# Mutations at the interface of a nanobody and a PTS EIIA domain

Target, a PTS EIIA type-2 domain-containing protein from Pseudomonadota: MPLRDILSPARVALHLPAPDKNGLLQSMGNLLATGNPGLDPAAVFQGLTDRERLGSTGIGGGVAIPHARLPGLPQATGALALLAQPLEYQAIDRRPVQLVFALLVPEEATTGHLQLLALLARRFSNPVARERMLQAKTPPELYNALVEESP

Starting binder, a 126-residue nanobody: QVQLQESGGGLVQAGGSLRLSCAASGNIIFFDEMGWYRQAPGKERELVASILLDGRTVYADSVKGRFTISRDNAKNTVYLQMNSLKPEDTAVYYCAASLFANVKNPGLPRSYVDYWGQGTQVTVSS

Predicted starting complex, target first:
């Protein structure tokens, strides 16, 4: 399952203001619902928040992957944001977060969802790819920095 | 690639104890829920115990009070301490993990399991 199957340019945001974790998760819920009239942003926000209460989804290196399993979701859906300012997120390395990929998956997970999360982890662990994302000046640049393979 | 590796199985007399371990390897930092399933000969695979990232646990009725599940989130490792073992506990025990838990209703349903270990045999003699 390529990243292009779950992420559209309409769900990519640059300079996203996020005053705190709840504000970020609310904004990501709204972004995830963009172009998806069947998704209720409030239900998405609740799912993301419920998962975040288990423990931070900050994976280190300035990156967070908030996520939730949603009943009734027909396919995995992603949103990508570069925050206006680094945000304290209680990440495992205790560094603030600036890159956020929110991920919704259907209740019935498939092998494709596993490959997708592994791919995201690899992309965000790559310093060249991460720097390209951090340097993006437009949402299309940020989109391409994530979805294009690194040379 | 993410892989789950079990250890600690073996042969033990009834009333004895074993401790199972399952270490996850790969570039995934968190599993929302991890746990243990078991399968006795001729039986379906059944949940033994599960544990959420925050430490909440679910146990099968048949093992409550005898088995204790725990996890080390920094090592992506889940443990099953099995005390007061009975012959009916004889089974292959499988480590199981889910990337995306049902936070409101935990218990690691089989359909939510994203990764399975290879299994480790536990045999309890009378």
């Amino acid at each position: 399952m390529p990243l292009r199957d779950i992420l559209s340019p309409a769900r990519v945001a640059l300079h996203l203001p996020a005053p705190d974790k709840n504000g970020l998760l609310q904004s990501m819920g709204n972004l995830l619902a963009t172009g998806n009239p069947g998704l209720d942003p409030a239900a998405v926000f609740q799912g993301l928040t419920d998962r975040e209460r288990l423990g931070s989804t900050g994976i280190g290196g300035g990156v967070a992957i908030p996520h939730a399993r949603l009943p009734g979701l027909p396919q995995a859906t992603g949103a990508l944001a570069l925050l206006a300012q680094p945000l304290e997120y209680q990440a495992i390395d205790r560094r603030p977060v600036q890159l956020v990929f929110a991920l919704l998956v259907p209740e019935e997970a498939t092998t494709g969802h596993l490959q997708l999360l592994a791919l995201l982890a690899r992309r965000f662990s790559n310093p060249v790819a991460r720097e390209r994302m951090l340097q993006a000046k437009t949402p299309p640049e940020l989109y391409n920095a994530l979805v294009e393979e690194s040379p | 690639q993410v892989q789950l590796q079990e250890s600690g199985g073996g042969l033990v007399q009834a009333g004895g104890s074993l401790r199972l371990s399952c270490a996850a390897s790969g570039n995934i930092i968190f599993f929302d829920e991890m746990g243990w399933y078991r399968q006795a000969p001729g039986k379906e695979r059944e949940l033994v115990a599960s544990i959420l990232l925050d430490g909440r646990t679910v146990y099968a009725d048949s093992v409550k009070g005898r088995f204790t599940i725990s996890r080390d989130n920094a090592k992506n490792t889940v443990y099953l301490q099995m005390n007061s073992l009975k012959p009916e506990d004889t089974a292959v025990y499988y480590c199981a993990a889910s990337l995306f838990a049902n936070v409101k209703n935990p218990g690691l349903p089989r359909s939510y399991v994203d990764y399975w270990g290879q299994g480790t045999q536990v045999t309890v003699s009378s």

The target site combined helical residues (Asp50, Arg51, Leu54, Leu114, Leu117), strand residues (His67, Arg69, Leu103, Val105) and loop residues (Ile59, Glu107). The binder's CDR1 loop met target Ile59, Arg51 and His67, its CDR2 gathered around Leu54, and its CDR3 reached from Asp50 across the strands to Leu114. Numbering is sequential along each chain and follows no antibody scheme.

All structures and binding changes were computed, and none was measured in the laboratory. Each mutant was made from the running best and compared with it.

## CDR1 and the face around Ile59 and Arg51

The first mutant combined F30W and S98W. Binder Phe30 had rested on target Ile59 and His67, while Ser98 grazed Arg69. The pair was predicted to be roughly affinity-neutral and was not kept. Trp30 added target Ile65, Leu117 and a hydrogen bond to His67, but Trp98 found no stable partner and binder Val103 left target Leu54. More aromatic surface brought no net benefit.

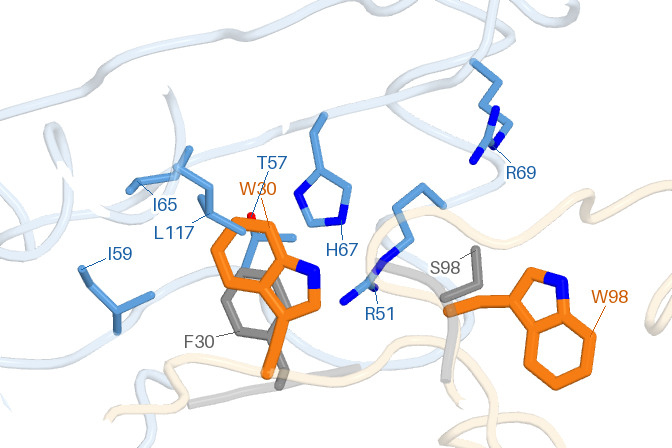
F30W and S98W near target Ile59, Ile65, His67 and Arg69, with old side chains gray, new ones orange and target residues blue. Only one of the repeated predictions is pictured each time, with dashes for its possible hydrogen bonds; the text follows the consensus of the predictions, so the two can differ.

I29Q and F30Y changed the binder residues covering target Ile59. The variant was dropped, with far worse predicted binding. No reliable pose emerged, so its contacts could not be read. Placing polar groups against a hydrocarbon side chain may have been costly.

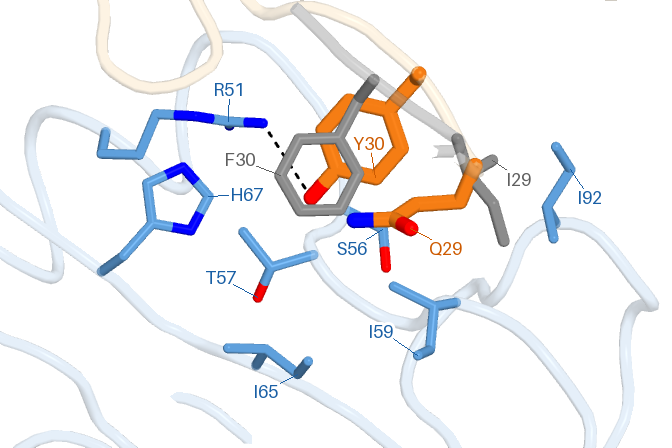
I29Q and F30Y near target Ile59, Ile65 and His67.

Next came D32A with V103P. Binder Asp32 had formed a salt bridge with target Arg51 and a hydrogen bond to His67, and Val103 had lain against Asp50, Arg51 and Leu54. Predicted affinity fell sharply, and the complex could not be modelled with confidence. Alanine can make neither of the aspartate's side-chain bonds, a plausible cause, although the proline was not tested separately.

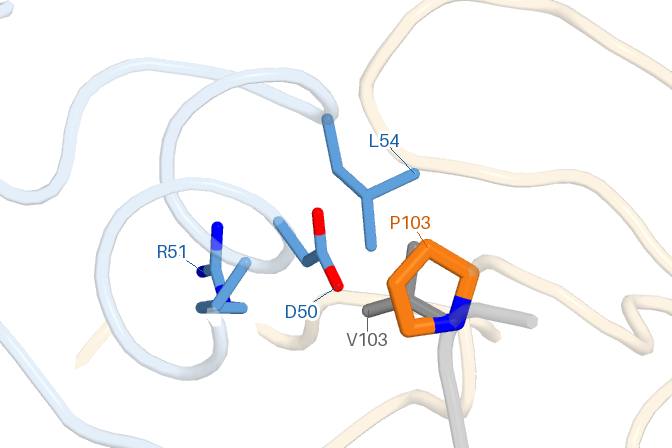
V103P beside target Asp50, Arg51 and Leu54.

## CDR1, CDR2 and the surface around Leu54

D32A was also paired with L53P, at a binder leucine that touched target Leu54. This mutant was classed as affinity-reducing in the prediction. Pro53 still reached Leu54, but Ala32 had no lasting contact and the pose shifted. Binder Ile29, Phe30 and Tyr112 lost their packing on target Ile59, His67 and Glu107, respectively, while CDR1 found new contacts with Ala118, Ile92 and Arg51. The shift suggested that Asp32 helped to position the binder.

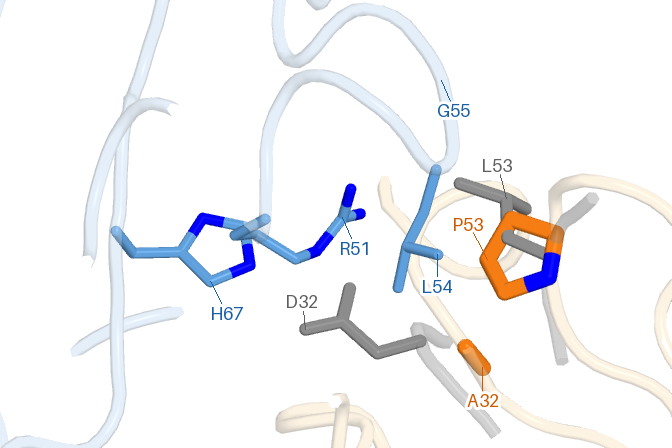
D32A and L53P near target Arg51, Leu54 and His67.

F30S and L52A shortened binder side chains that had met target Ile59 and His67, and target Leu54, respectively. The variant was predicted to bind worse and was set aside. Neither new residue held a contact, and binder Leu53 also left Leu54. Gains at target Ala121 and Arg69 did not compensate. Uncovering Leu54 may explain the loss.

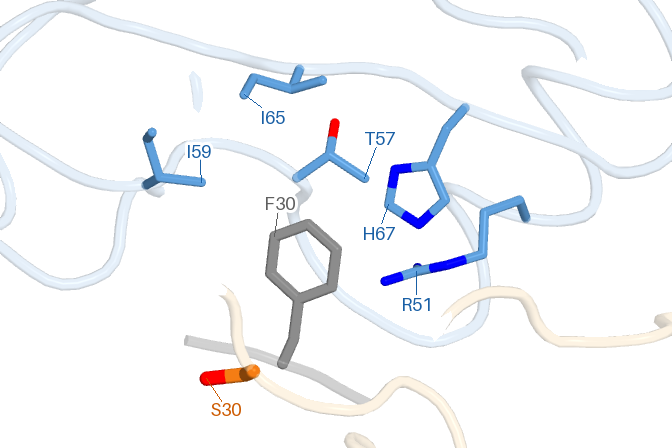
F30S near target Ile59, Ile65 and His67.

In the mutant carrying I28T and D32E, binder Ile28 had lacked a regular partner, whereas Asp32 had bonded to target Arg51 and His67. Relative to the running best, predicted affinity was lowered. Glu32 kept both bonds and added target Leu54, and Thr28 brushed Ala121. Despite gains at target Leu114 and Arg69, binder Ile29, Phe30 and Leu99 lost Ile59, His67 and Leu117, respectively. The longer acid may have kept its bonds at the expense of nearby packing.

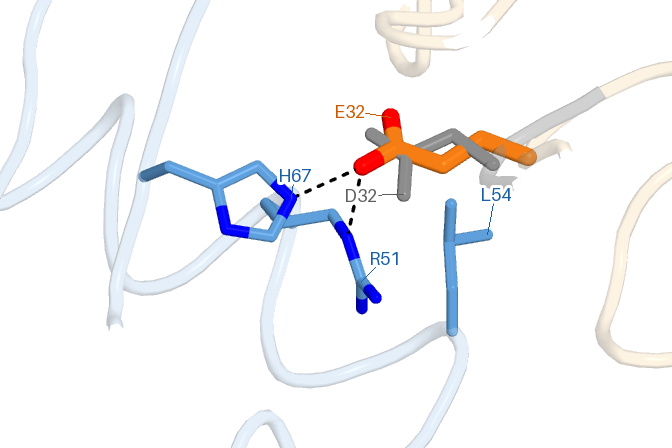
D32E beside target Arg51, Leu54 and His67.

D32E was then combined with L53F, altering both the binder's link to target Arg51 and His67 and its cover of Leu54. The prediction classed this mutant as strongly affinity-reducing. Without a dependable pose, there were no contacts to explain the result.

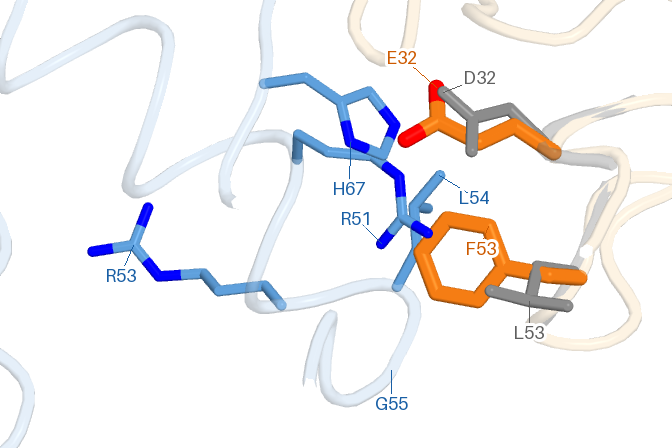
D32E and L53F laid onto the earlier design's pose, near target Arg51, Leu54 and His67.

L53F reappeared with N27L. Binder Leu53 had touched target Leu54, and Asn27 had only skimmed Ala121, Arg122 and Ser125. The variant showed no real predicted gain or loss and was not adopted. Phe53 spanned target Leu54 and Gly55, Leu27 grazed Ala118, and binder Phe30 exchanged His67 for Ile92. The ring thus seemed tolerable, pointing to D32E as the likelier liability in the preceding mutant.

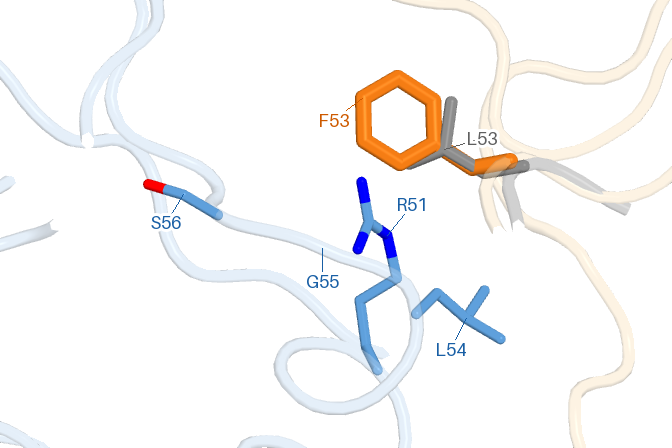
L53F beside target Leu54 and Gly55.

## The helix bearing Leu117 and Ala121

F30N and L99V replaced binder Phe30, on target Ile59 and His67, and Leu99, on target Leu117. Predicted affinity was raised, and this mutant became the running best. Asn30 made no persistent contact, Val99 retained Leu117, and binder Ile28 now settled on target Ala121. Smaller side chains may have let CDR1 approach the helix, but neither mutation could be credited alone. The ring at position 30 appeared dispensable, making L52A the stronger suspect in the earlier F30S mutant.

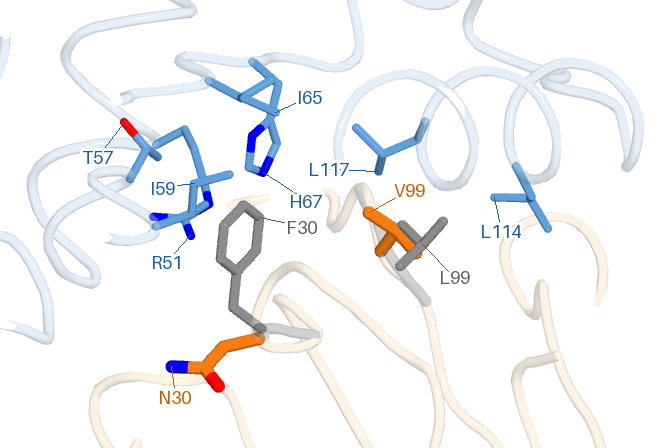
F30N and L99V near target Ile59, His67, Leu114 and Leu117.

I28M and L53V followed, at binder residues lying on target Ala121 and Leu54, respectively. The variant was discarded because its predicted binding was much worse. Val53 stayed on Leu54, but Met28 lost Ala121. A long, flexible methionine may fit poorly against so small a residue, although this alone hardly explained the size of the drop.

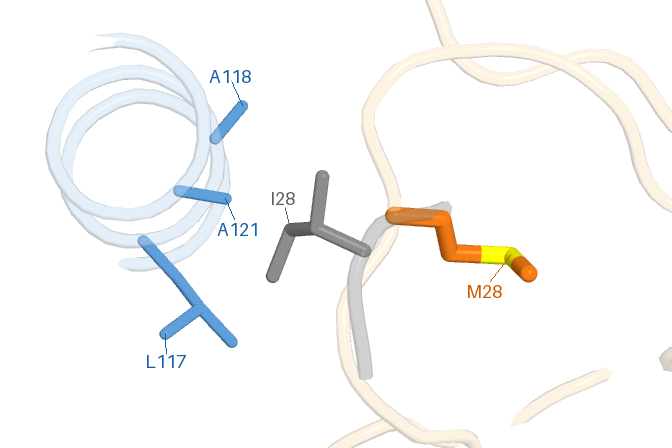
I28M near target Leu117, Ala118 and Ala121.

I28V was tested with V103P. Binder Ile28 had sat on target Ala121, and Val103 on Asp50, Arg51 and Leu54. The pair was predicted to be affinity-enhancing and was carried forward. Val28 held Ala121, and Pro103 kept Asp50 and Leu54 while leaving Arg51. Binder Val99 and Phe100 both lost target Leu117, so added contact did not explain the gain. Proline may have stiffened CDR3 in a useful shape. Its acceptance here also implicated D32A in the earlier V103P mutant, though the backgrounds differed.

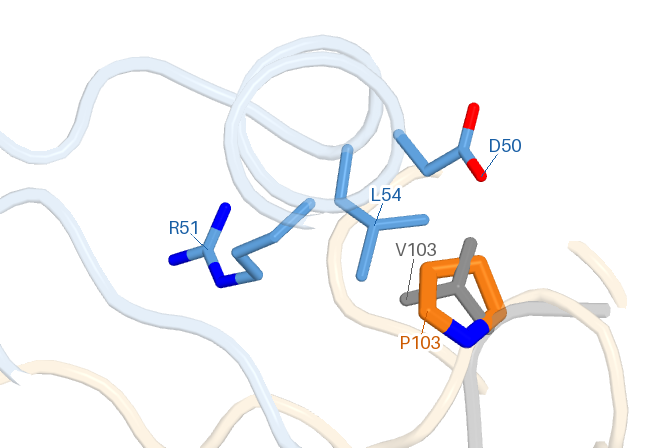
V103P against target Asp50, Arg51 and Leu54.

## The strands around His67 and Arg69, and their borders

F100T and Y112F both lay in CDR3. Binder Phe100 had covered target His67, Leu103, Val105 and His113, with a backbone hydrogen bond to Arg69. Tyr112 had leaned on Arg69 and Glu107 and hydrogen-bonded to the latter. Predicted affinity was neither clearly raised nor lowered, and the running best stood. Thr100 kept His67 and the backbone bond and gained another hydrogen bond to Arg69, which may have offset the lost packing. Phe112 kept its packing without the hydroxyl bond, and binder Val99 replaced Ile29 on target Leu117.

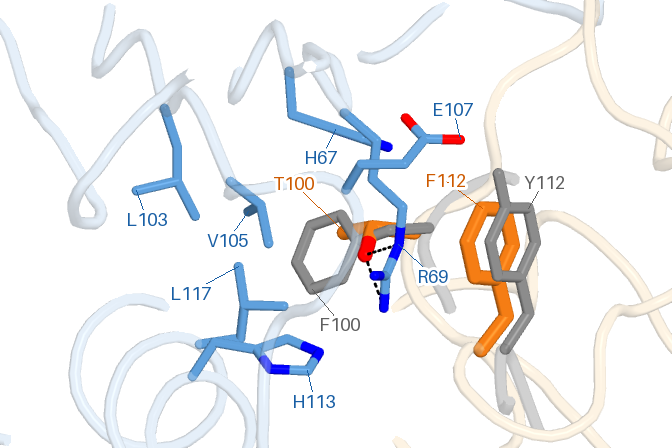
F100T and Y112F near target His67, Arg69, Val105 and Glu107.

D32L and R56Y changed the binder's acidic partner for target Arg51 and His67, and an arginine in marginal contact with Leu54. The mutant was classed as strongly affinity-reducing by prediction. Leu32 lay against Arg51 and Leu54 but formed neither polar bond, and Tyr56 did not engage. Binder Ile29 gained target His67, and Phe100 gained Leu114 and Leu117. Hydrophobic contact apparently could not replace the charge pair.

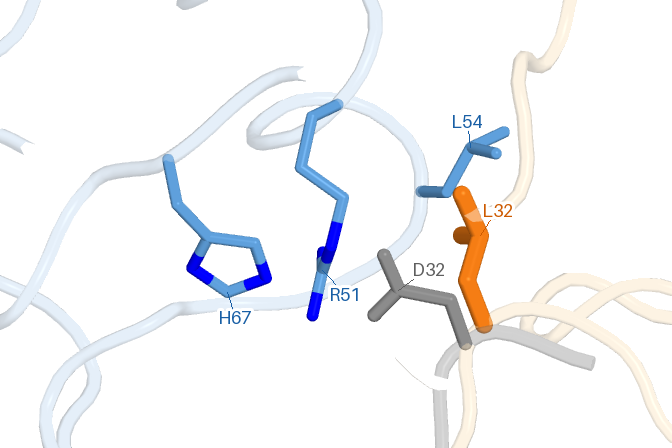
D32L beside target Arg51, Leu54 and His67.

D54V and F100I replaced binder Asp54, which touched target Leu54, and Phe100, on the strands and His113. The variant was predicted to bind far worse and was dropped. Val54 stayed on Leu54. Ile100 kept His67, Val105 and the backbone bond, and traded target Leu103 and His113 for Ala68, Arg69, Leu114 and Leu117. Binder Tyr112 and Tyr115 lost their packing on target Glu107 and Leu114, respectively, so CDR3 may have been displaced. Removing binder Asp54 could also have contributed.

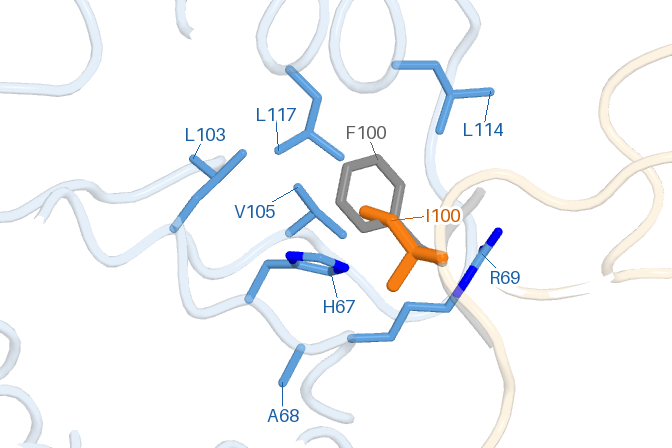
F100I near target His67, Arg69, Val105, Leu114 and Leu117.

D32E was paired with K104Y. Binder Asp32 still bonded to target Arg51 and His67, and Lys104 lightly touched Asp50. Predicted affinity dropped steeply, with no trustworthy pose. The result matched the other Glu32 mutants in direction, although losing a positive charge near Asp50 may also have mattered.

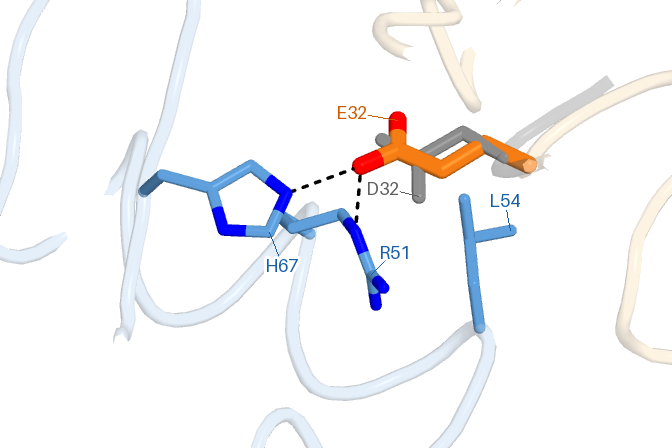
D32E near target Arg51, Leu54 and His67.

F100H and A101E altered the binder ring on target His67, Leu103, Val105 and His113, and the adjacent alanine, which grazed Arg69. This mutant was predicted to be strongly affinity-reducing, and its pose was unresolved. Histidine may have supplied neither phenylalanine's hydrophobic cover nor threonine's extra hydrogen bond, or the glutamate may have lacked room.

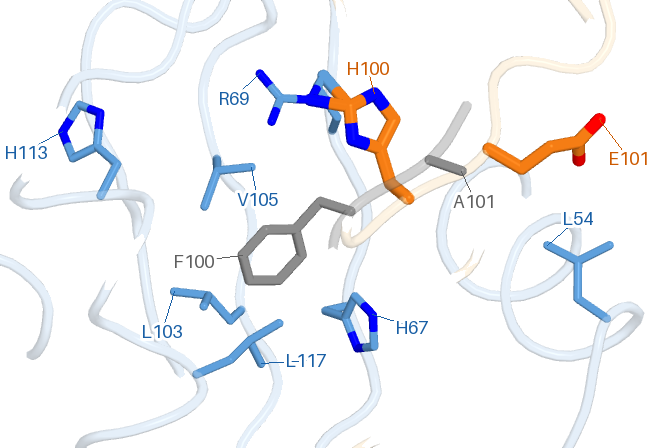
F100H and A101E near target His67, Arg69, Leu103 and Val105.

## The complete interface

The best design overall carried I28V, F30N, L99V and V103P: QVQLQESGGGLVQAGGSLRLSCAASGNVINFDEMGWYRQAPGKERELVASILLDGRTVYADSVKGRFTISRDNAKNTVYLQMNSLKPEDTAVYYCAASVFANPKNPGLPRSYVDYWGQGTQVTVSS

Its predicted binding was far better than that of the starting nanobody, and its modelled interface was moderately confident.

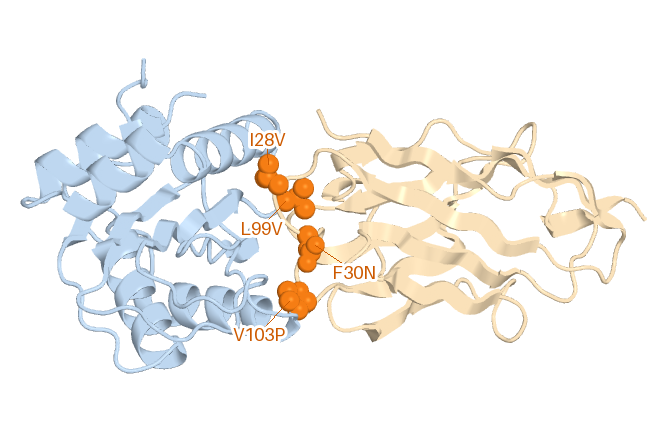
The whole final complex, with the target pale blue, the binder pale orange and side chains that differ from the start shown as orange spheres.

Because mutations came in pairs, preferences at single positions remained inferences. The predictions most consistently favored aspartate at binder position 32, bonded to target Arg51 and His67. Every mutant with alanine, leucine or even glutamate there fared worse.

Around that anchor, they favored aliphatic side chains on the target's nonpolar patches: binder Val28 on Ala121, Ile29 on Ile59 and Leu117, Val99 on Leu114, and Leu52, Leu53 and Pro103 on Leu54, alongside binder Asp54. In CDR3, Phe100 covered the strands and bonded through its backbone to target Arg69. Tyr112 met target Arg69 and Glu107, Tyr115 lay on Leu114, and binder Asp114 hydrogen-bonded to His113. Threonine at 100 with phenylalanine at 112 was tolerated, and position 30 needed no ring.

The predictions disfavored mutants that replaced Asp32, trimmed Leu52, made position 29 polar, placed methionine at 28, or put isoleucine or histidine at 100. Added bulk or extra contacts did not by themselves improve predicted binding.